A nanobody against acetolactate synthase

The surface this nanobody covers on acetolactate synthase combines a helical face, rich in aromatic and aliphatic side chains, with neighbouring strands and loops that carry exposed aspartates. All structures and binding effects described here come from computation, not measurement.

The target sequence, possibly one domain of the enzyme: MKLAAALVLAATPALAIDVPSGQPVDLQEVLVDEIGAETWLRFRFTAPQIARDGGHIGHAQAGPDMAFLCDTLVIPYMAQYALAGDMIVISLADRVTEFGAVDPDATQFFEAFRVNGDTCIWEAL

The starting binder: QVQLVESGGGLVQAGGSLRLSCAASGRISGVKVMGWFRQAPGKERDIVAAIVVSSGRAYYADSVKGRFTISRDNAKNTVYLQMNSLKPEDTAVYYCNAVKLNFRYFSKDESWGQGTQVTVSS

In silico complex, binder last:
């Protein structure tokens, strides 16, 4: 159900998590995406420092940040809102973007995970 | 309502080691992350390391990776920072941090210790 995710993100500039790279990261929205028989939960964040112009955080530094967000934010978020998913997708974008829209100026990084207990396990897509 | 008490700081020569401790007490239920930050004179407070309470998975800033190790003793509610191969650049006040998340308001509730000085002489 996508309504709860959209509503939550409209209210959320205060949830800044201190990630290992030290970059600022804010949750933009959470989407429930049905792909075939699977439910994918998409946690979309903004992270201005990954920008190609003026940013300095590349995918190598951002990867551990996304894994950290999965362990520290996504798992507790799923527990509090009774969300379940077969796959967790975490994305960082250097600006607010619309899901599914093409923005050639935006930089985005993605990682996928499956949950095993209280830990996110990285999955190659 | 989480109290954090750091210990283990001091003066050490470059190349040396120190082990910091952070004992947590009070209403520790709901703490999701504990970590270490440091602040050198005239600089911003920066993350050093974090540990996920439930899994024990550790994360590090690039500047300390390979030299520092964060760990946790569940029985004592104590987090440690083993600091090896210390450099003068590691000189700072080190702060322990504990984080609870509140998703109703999408905020974090942080508790901080008073800090412990680490001074690395050349």
């Amino acid at each position: 159900m996508k309504l709860a995710a959209a509503l939550v993100l409209a209210a959320t500039p205060a949830l800044a998590i201190d990630v290992p790279s030290g970059q600022p990261v804010d949750l933009q929205e959470v989407l429930v995406d049905e792909i075939g028989a699977e439910t994918w939960l998409r946690f979309r964040f903004t992270a201005p420092q990954i920008a190609r112009d003026g940013g300095h955080i590349g995918h190598a530094q951002a990867g551990p940040d996304m894994a950290f967000l999965c362990d520290t934010l996504v798992i507790p978020y799923m527990a509090q809102y009774a969300l379940a998913g077969d796959m967790i997708v975490i994305s960082l974008a250097d600006r607010v973007t619309e899901f599914g829209a093409v923005d050639p100026d935006a930089t985005q990084f993605f990682e996928a995970f499956r949950v095993n207990g209280d830990t996110c396990i990285w999955e190659a897509l | 309502q989480v109290q954090l008490v750091e210990s283990g700081g001091g003066l050490v020569q470059a190349g040396g080691s120190l082990r910091l401790s952070c004992a947590a007490s009070g209403r520790i239920s709901g703490v999701k992350v504990m970590g270490w930050f440091r602040q050198a004179p005239g600089k911003e407070r920066d993350i050093v390391a974090a540990i996920v309470v439930s899994s024990g998975r550790a994360y590090y800033a690039d500047s300390v990776k390979g030299r520092f190790t964060i760990s946790r003793d569940n029985a004592k509610n104590t987090v440690y920072l083993q600091m090896n191969s210390l450099k003068p650049e590691d000189t700072a006040v080190y702060y322990c941090n504990a984080v609870k998340l509140n998703f109703r308001y999408f905020s974090k509730d942080e508790s901080w210790g008073q800090g412990t000085q680490v001074t690395v002489s050349s």

Residues are numbered sequentially along each chain, not by an antibody scheme. Every mutation is in the binder, and each mutant is compared with the parent sequence, the best design up to that point.

Mutant 1. If p.Phe106Met + p.Lys108Tyr is introduced, predicted binding weakens sharply. In the parent's CDR3, Phe106 rests on target Thr12, Leu15 and Tyr81, while Lys108 hydrogen-bonds to the target's Ala16 backbone and forms a salt bridge with its Asp18. The mutant has no reliable pose. Losing either the ring or the charge could be responsible, and the parent is kept.

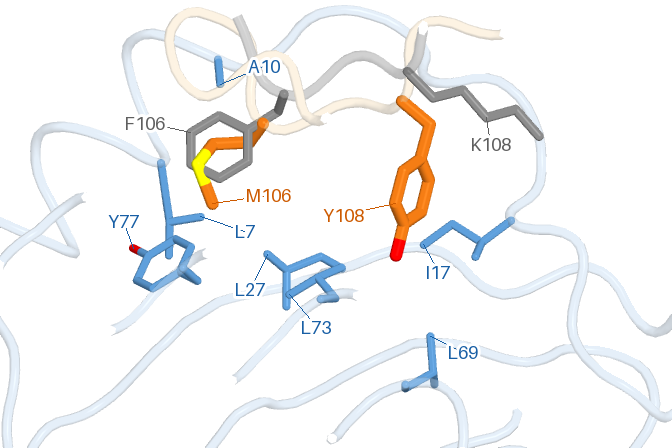
The p.Phe106Met + p.Lys108Tyr sites near target Ile17, Leu27 and Tyr77, with old side chains gray, new ones orange and target residues blue. Dashes in these pictures mark polar contacts in a single prediction; the text counts only contacts that most of the models share.

Mutant 2. Put simply, p.Ser54Thr + p.Ser107Thr makes the modelled binder stick more tightly. Position 54 in CDR2 still lies against target Asp118, and position 107 in CDR3 still grazes target Leu15. Threonine keeps the hydroxyl and adds a methyl group, which may steady the loops, but the unchanged contacts do not explain the gain. Both mutations enter the parent sequence.

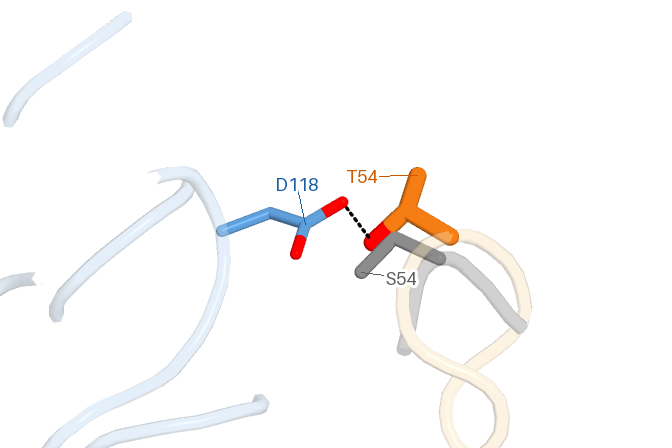
The p.Ser54Thr site beside target Asp118.

Mutant 3. Introduce p.Ser55Asn + p.Phe103Trp and the prediction is a steep decline in binding. Ser55 in CDR2 only brushes target Asp118 and Thr119. Phe103 in CDR3 nestles among target Leu15, Leu73, Pro76, Tyr77, Gln80 and Tyr81, and its backbone hydrogen-bonds to that last tyrosine. No convincing complex forms. Crowding by the larger indole is plausible, though this pair cannot establish it, and the parent stands.

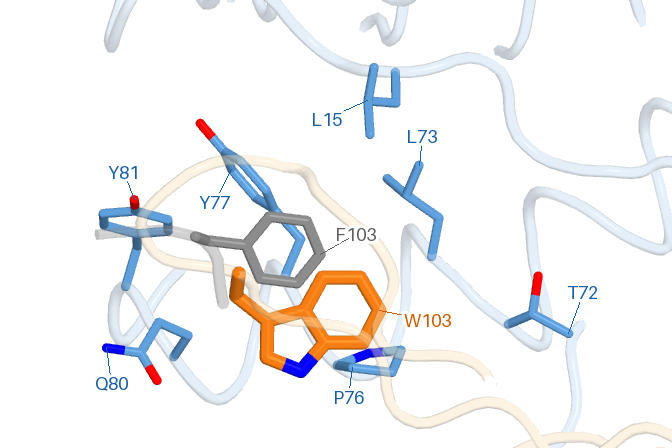
The p.Phe103Trp site among target Leu73, Pro76, Tyr77 and Tyr81.

Mutant 4. Our model suggests that p.Arg104Lys + p.Phe106Trp enhances recognition of the target. Both lie in CDR3. Lys104, like the arginine before it, skims target Gln80 and Tyr81. In the current parent Phe106 contacts target Thr12 and Tyr77, and tryptophan extends this to Leu15 and Leu27. Covering more hydrophobic surface is a likely benefit, although neither mutation is tested alone. Both are carried forward.

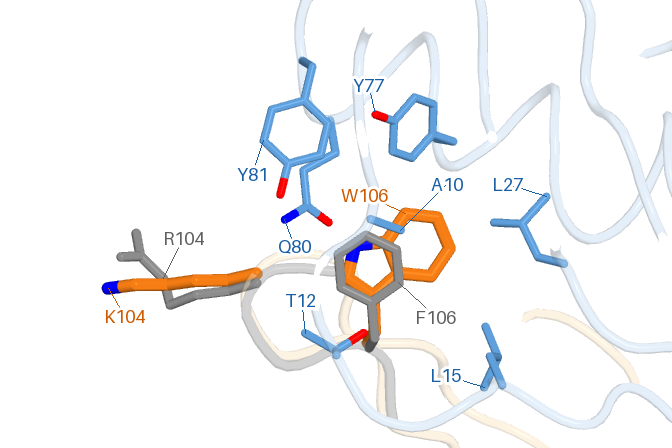
The p.Arg104Lys + p.Phe106Trp sites with target Thr12, Leu15, Leu27, Tyr77 and Gln80.

Mutant 5. If p.Ser55Phe + p.Lys108Glu is introduced, binding is expected to become much weaker. Glutamate cannot reproduce the hydrogen bond from Lys108 to the target's Ala16 backbone, and it brings a like charge toward target Asp18. Phenylalanine meanwhile adds bulk at the CDR2 edge. Either change could explain why no dependable pose emerges, and neither is kept.

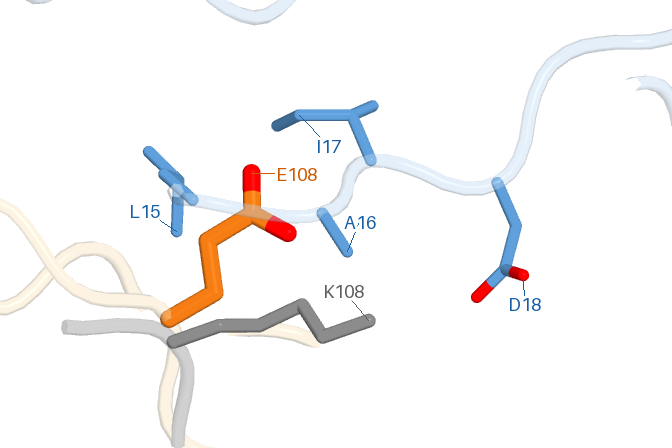
The p.Lys108Glu mutation laid onto the parent's pose, near target Ala16 and Asp18.

Mutant 6. Put simply, p.Phe103Trp alone is predicted to make the binder stick far less tightly. The phenyl ring's fit against the target helix, from Leu73 to Tyr81, gives way to an uncertain pose. This mutation is therefore enough to account for mutant 3, probably because the site has no room for a fused ring. Phe103 stays.

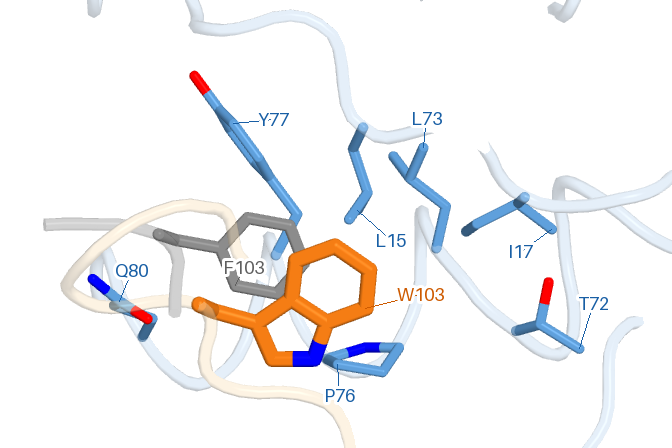
The p.Phe103Trp site with target Leu73, Pro76, Tyr77 and Gln80.

Mutant 7. Introduce p.Tyr59Arg + p.Leu101Gly and what you get is a large drop in computed binding. Tyr59 in CDR2 lies on target Pro20, Ala67 and Phe68, hydrogen-bonding to the Ala67 backbone and to Asp71. Leu101 in CDR3 lightly touches target Leu15, Ile17 and Thr72. The model cannot place the mutant with confidence, perhaps because the ring is gone or because glycine loosens CDR3. The parent is unchanged.

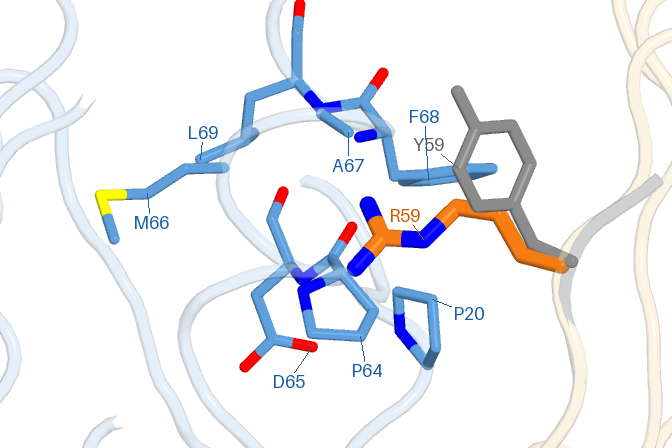
The p.Tyr59Arg mutation laid onto the parent's pose, near target Pro20, Ala67 and Phe68.

Mutant 8. Our model suggests that p.Tyr59Met severely hinders recognition. Methionine is hydrophobic, but it has neither a flat ring to lay against target Pro20 and Phe68 nor a hydroxyl for target Ala67 and Asp71. No credible pose remains, so hydrophobicity alone appears insufficient here. Tyr59 is retained.

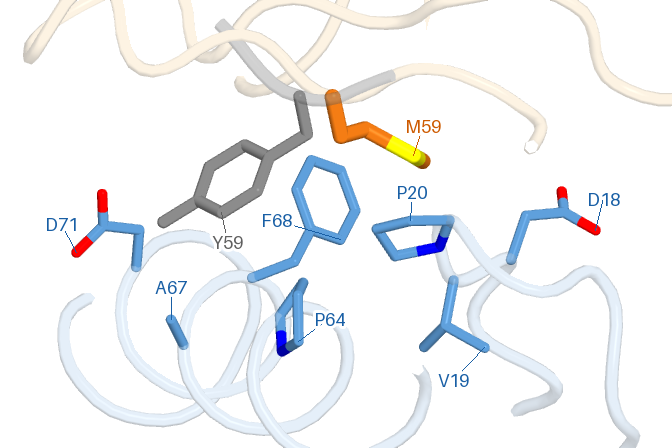
The p.Tyr59Met site with target Pro20, Ala67, Phe68 and Asp71.

Mutant 9. If p.Glu110Arg is introduced, modelled binding falls steeply. Glu110 in CDR3 sits close to target Asp18, so reversing its charge might seem to turn repulsion into attraction. Instead the complex loses its defined pose, which the contacts do not explain. The glutamate may help position neighbouring Lys108, and it stays.

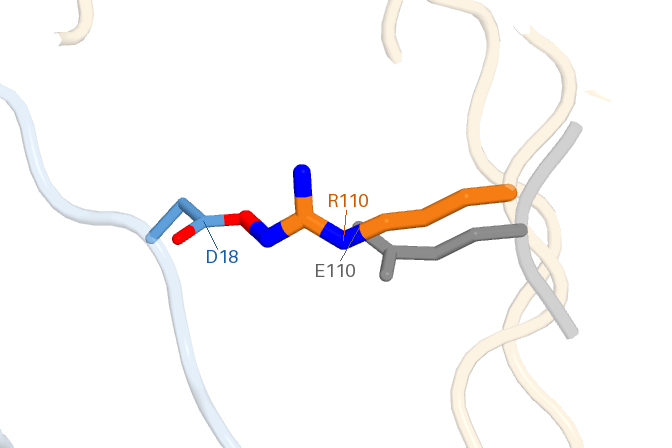
The p.Glu110Arg site near target Asp18.

Mutant 10. Put simply, p.Phe103Val + p.Tyr105Ser gives a much looser predicted grip. Valine still reaches target Pro76, Tyr77 and Gln80, but loses Leu73 and Tyr81, including the backbone hydrogen bond. Ser105, also in CDR3, gives up a faint contact with target Thr12. Elsewhere, binder Asp62 gains a hydrogen bond to target Gln61, and binder Ile47 leaves target Val19. Valine probably underfills the site that tryptophan crowds, though serine may share the blame. The pair is dropped.

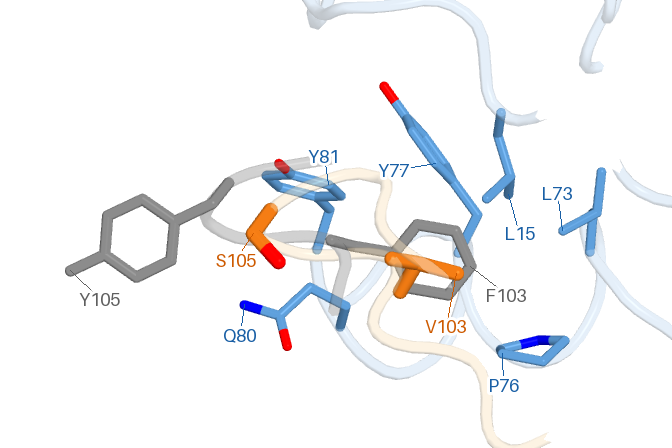
The p.Phe103Val + p.Tyr105Ser sites with target Leu73, Pro76, Tyr77 and Tyr81.

Mutant 11. Introduce p.Tyr105Trp and the expected result is a decline in binding. The tyrosine's glancing contact with target Thr12 disappears, and tryptophan finds no stable partner, although binder Lys108 now leans on target Ala16. Such small shifts hardly explain the decline, so tyrosine may have a role in shaping CDR3. The parent stands.

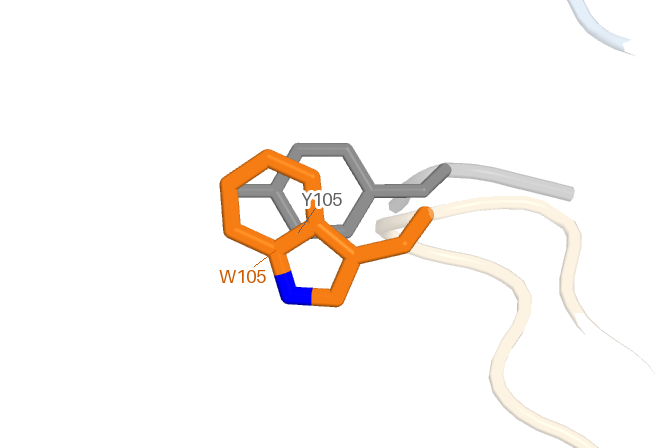
The p.Tyr105Trp site, with no target residue close enough to be drawn.

Mutant 12. Our model suggests that p.Lys32Tyr + p.Val52Lys greatly hinders recognition. Lys32 in CDR1 just reaches target Pro76, and Val52 in CDR2 grazes target Asp71 and Thr72. The mutant has no trustworthy pose. Despite the nearby aspartate, a long lysine may not fit at 52, or tyrosine may be too bulky at 32. Neither is adopted.

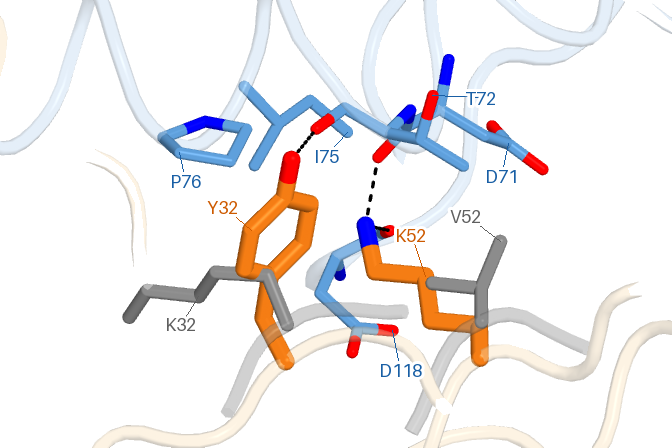
The p.Lys32Tyr + p.Val52Lys sites near target Asp71, Thr72 and Pro76.

Mutant 13. If p.Lys32Thr is introduced, predicted binding improves. Threonine sits firmly against target Pro76, which lysine only brushed, and binder Leu101 gains contact with target Leu73. A compact, uncharged side chain seems to let the binder settle against the helix. This mutant becomes the parent sequence.

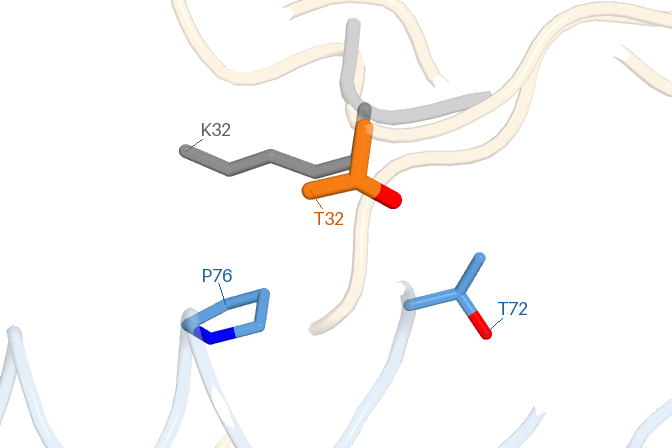
The p.Lys32Thr site beside target Thr72 and Pro76.

Mutant 14. Put simply, p.Arg57Lys leaves the modelled binder sticking about as tightly as before. Lysine at this CDR2 position keeps the salt bridge with target Asp71 but loses the hydrogen bond to the target's Cys120 backbone, while binder Trp106 picks up target Val30. The charge may matter more than that hydrogen bond. With no clear gain, Arg57 remains.

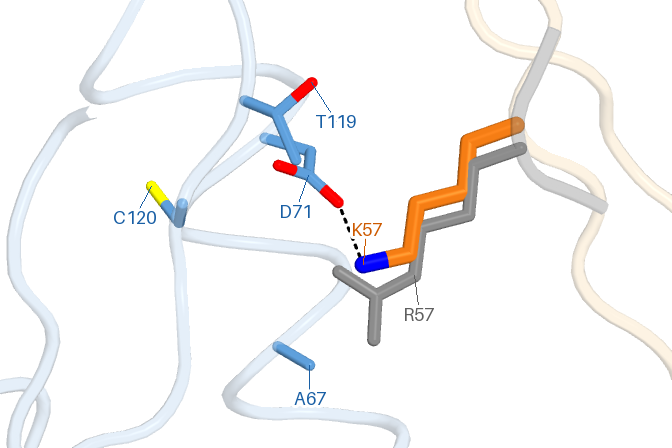
The p.Arg57Lys site with target Asp71 and Cys120.

Mutant 15. Introduce p.Tyr59Trp + p.Lys108Gly and computed binding declines sharply. Tryptophan is aromatic but lacks the hydroxyl that serves target Ala67 and Asp71, and glycine removes the side chain that reaches target Ala16 and Asp18. No reliable pose is found. The two losses cannot be separated, and the parent is kept.

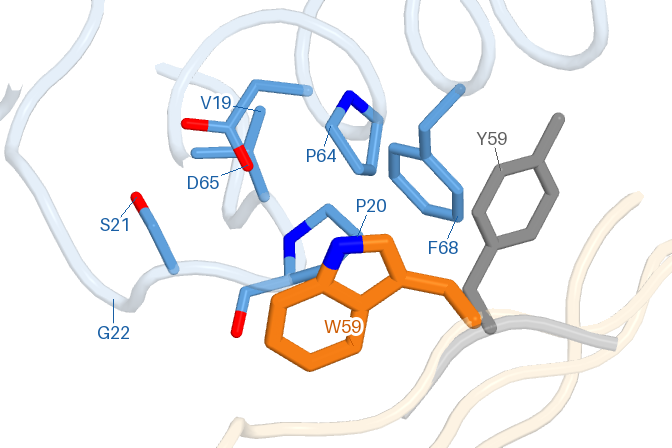
The p.Tyr59Trp mutation laid onto the parent's pose, near target Pro20, Pro64 and Phe68.

Mutant 16. Our model suggests that p.Ala50Val + p.Leu101Ser strongly hinders recognition. In the parent, Ala50 in CDR2 fits against target Phe68, and Leu101 lies between target Leu15 and Leu73. The mutant cannot be placed with confidence. Valine may crowd the aromatic ring, or serine may leave a hydrophobic gap, and both are discarded.

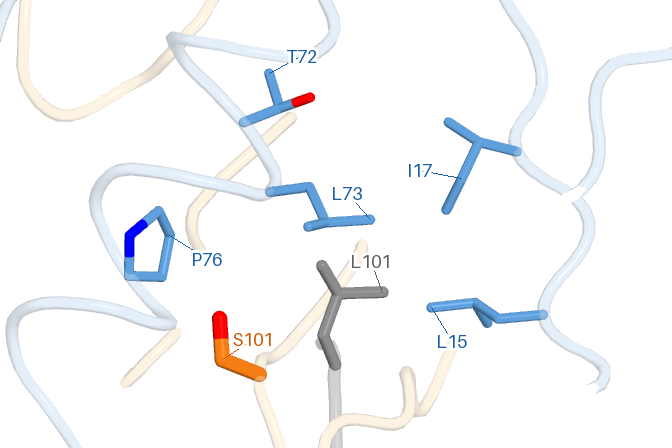
The p.Leu101Ser mutation laid onto the parent's pose, near target Leu15 and Leu73.

The best design overall is mutant 13, carrying p.Lys32Thr + p.Ser54Thr + p.Arg104Lys + p.Phe106Trp + p.Ser107Thr. It is predicted to bind far better than the starting nanobody, with a confidently modelled interface.

Its sequence: QVQLVESGGGLVQAGGSLRLSCAASGRISGVTVMGWFRQAPGKERDIVAAIVVTSGRAYYADSVKGRFTISRDNAKNTVYLQMNSLKPEDTAVYYCNAVKLNFKYWTKDESWGQGTQVTVSS

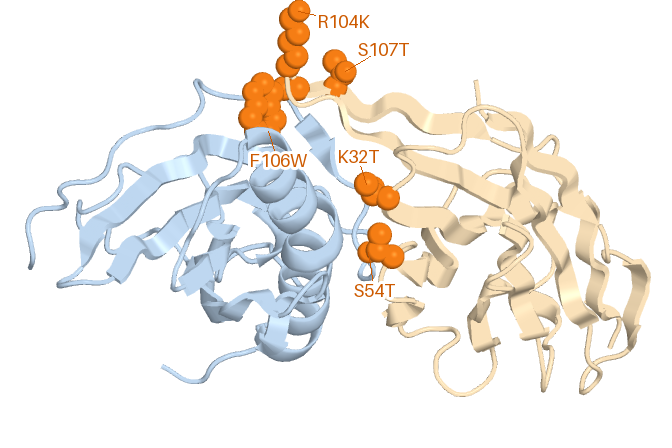
The final complex, with the target pale blue, the binder pale orange and the side chains that differ from the start shown as orange spheres.

Against this target, the predictions favor closely fitted aromatic side chains supported by charge pairs. Binder position 103 wants phenylalanine against the helix from Leu73 to Tyr81, and position 59 wants tyrosine, with its ring on target Phe68 and its hydroxyl near target Asp71. Tryptophan at 106, introduced alongside Lys104, covers the patch around target Leu15, Leu27 and Tyr77. Compact threonine suits position 32, and threonines at 54 and 107 are favored as a pair. Either arginine or lysine at 57 can serve target Asp71.

The predictions also favor keeping binder Lys108 opposite target Asp18 and Leu101 against target Leu15 and Leu73, although neither is changed alone. They argue against resizing Phe103, replacing Tyr59, enlarging Tyr105 or turning Glu110 into arginine simply because an aspartate lies nearby.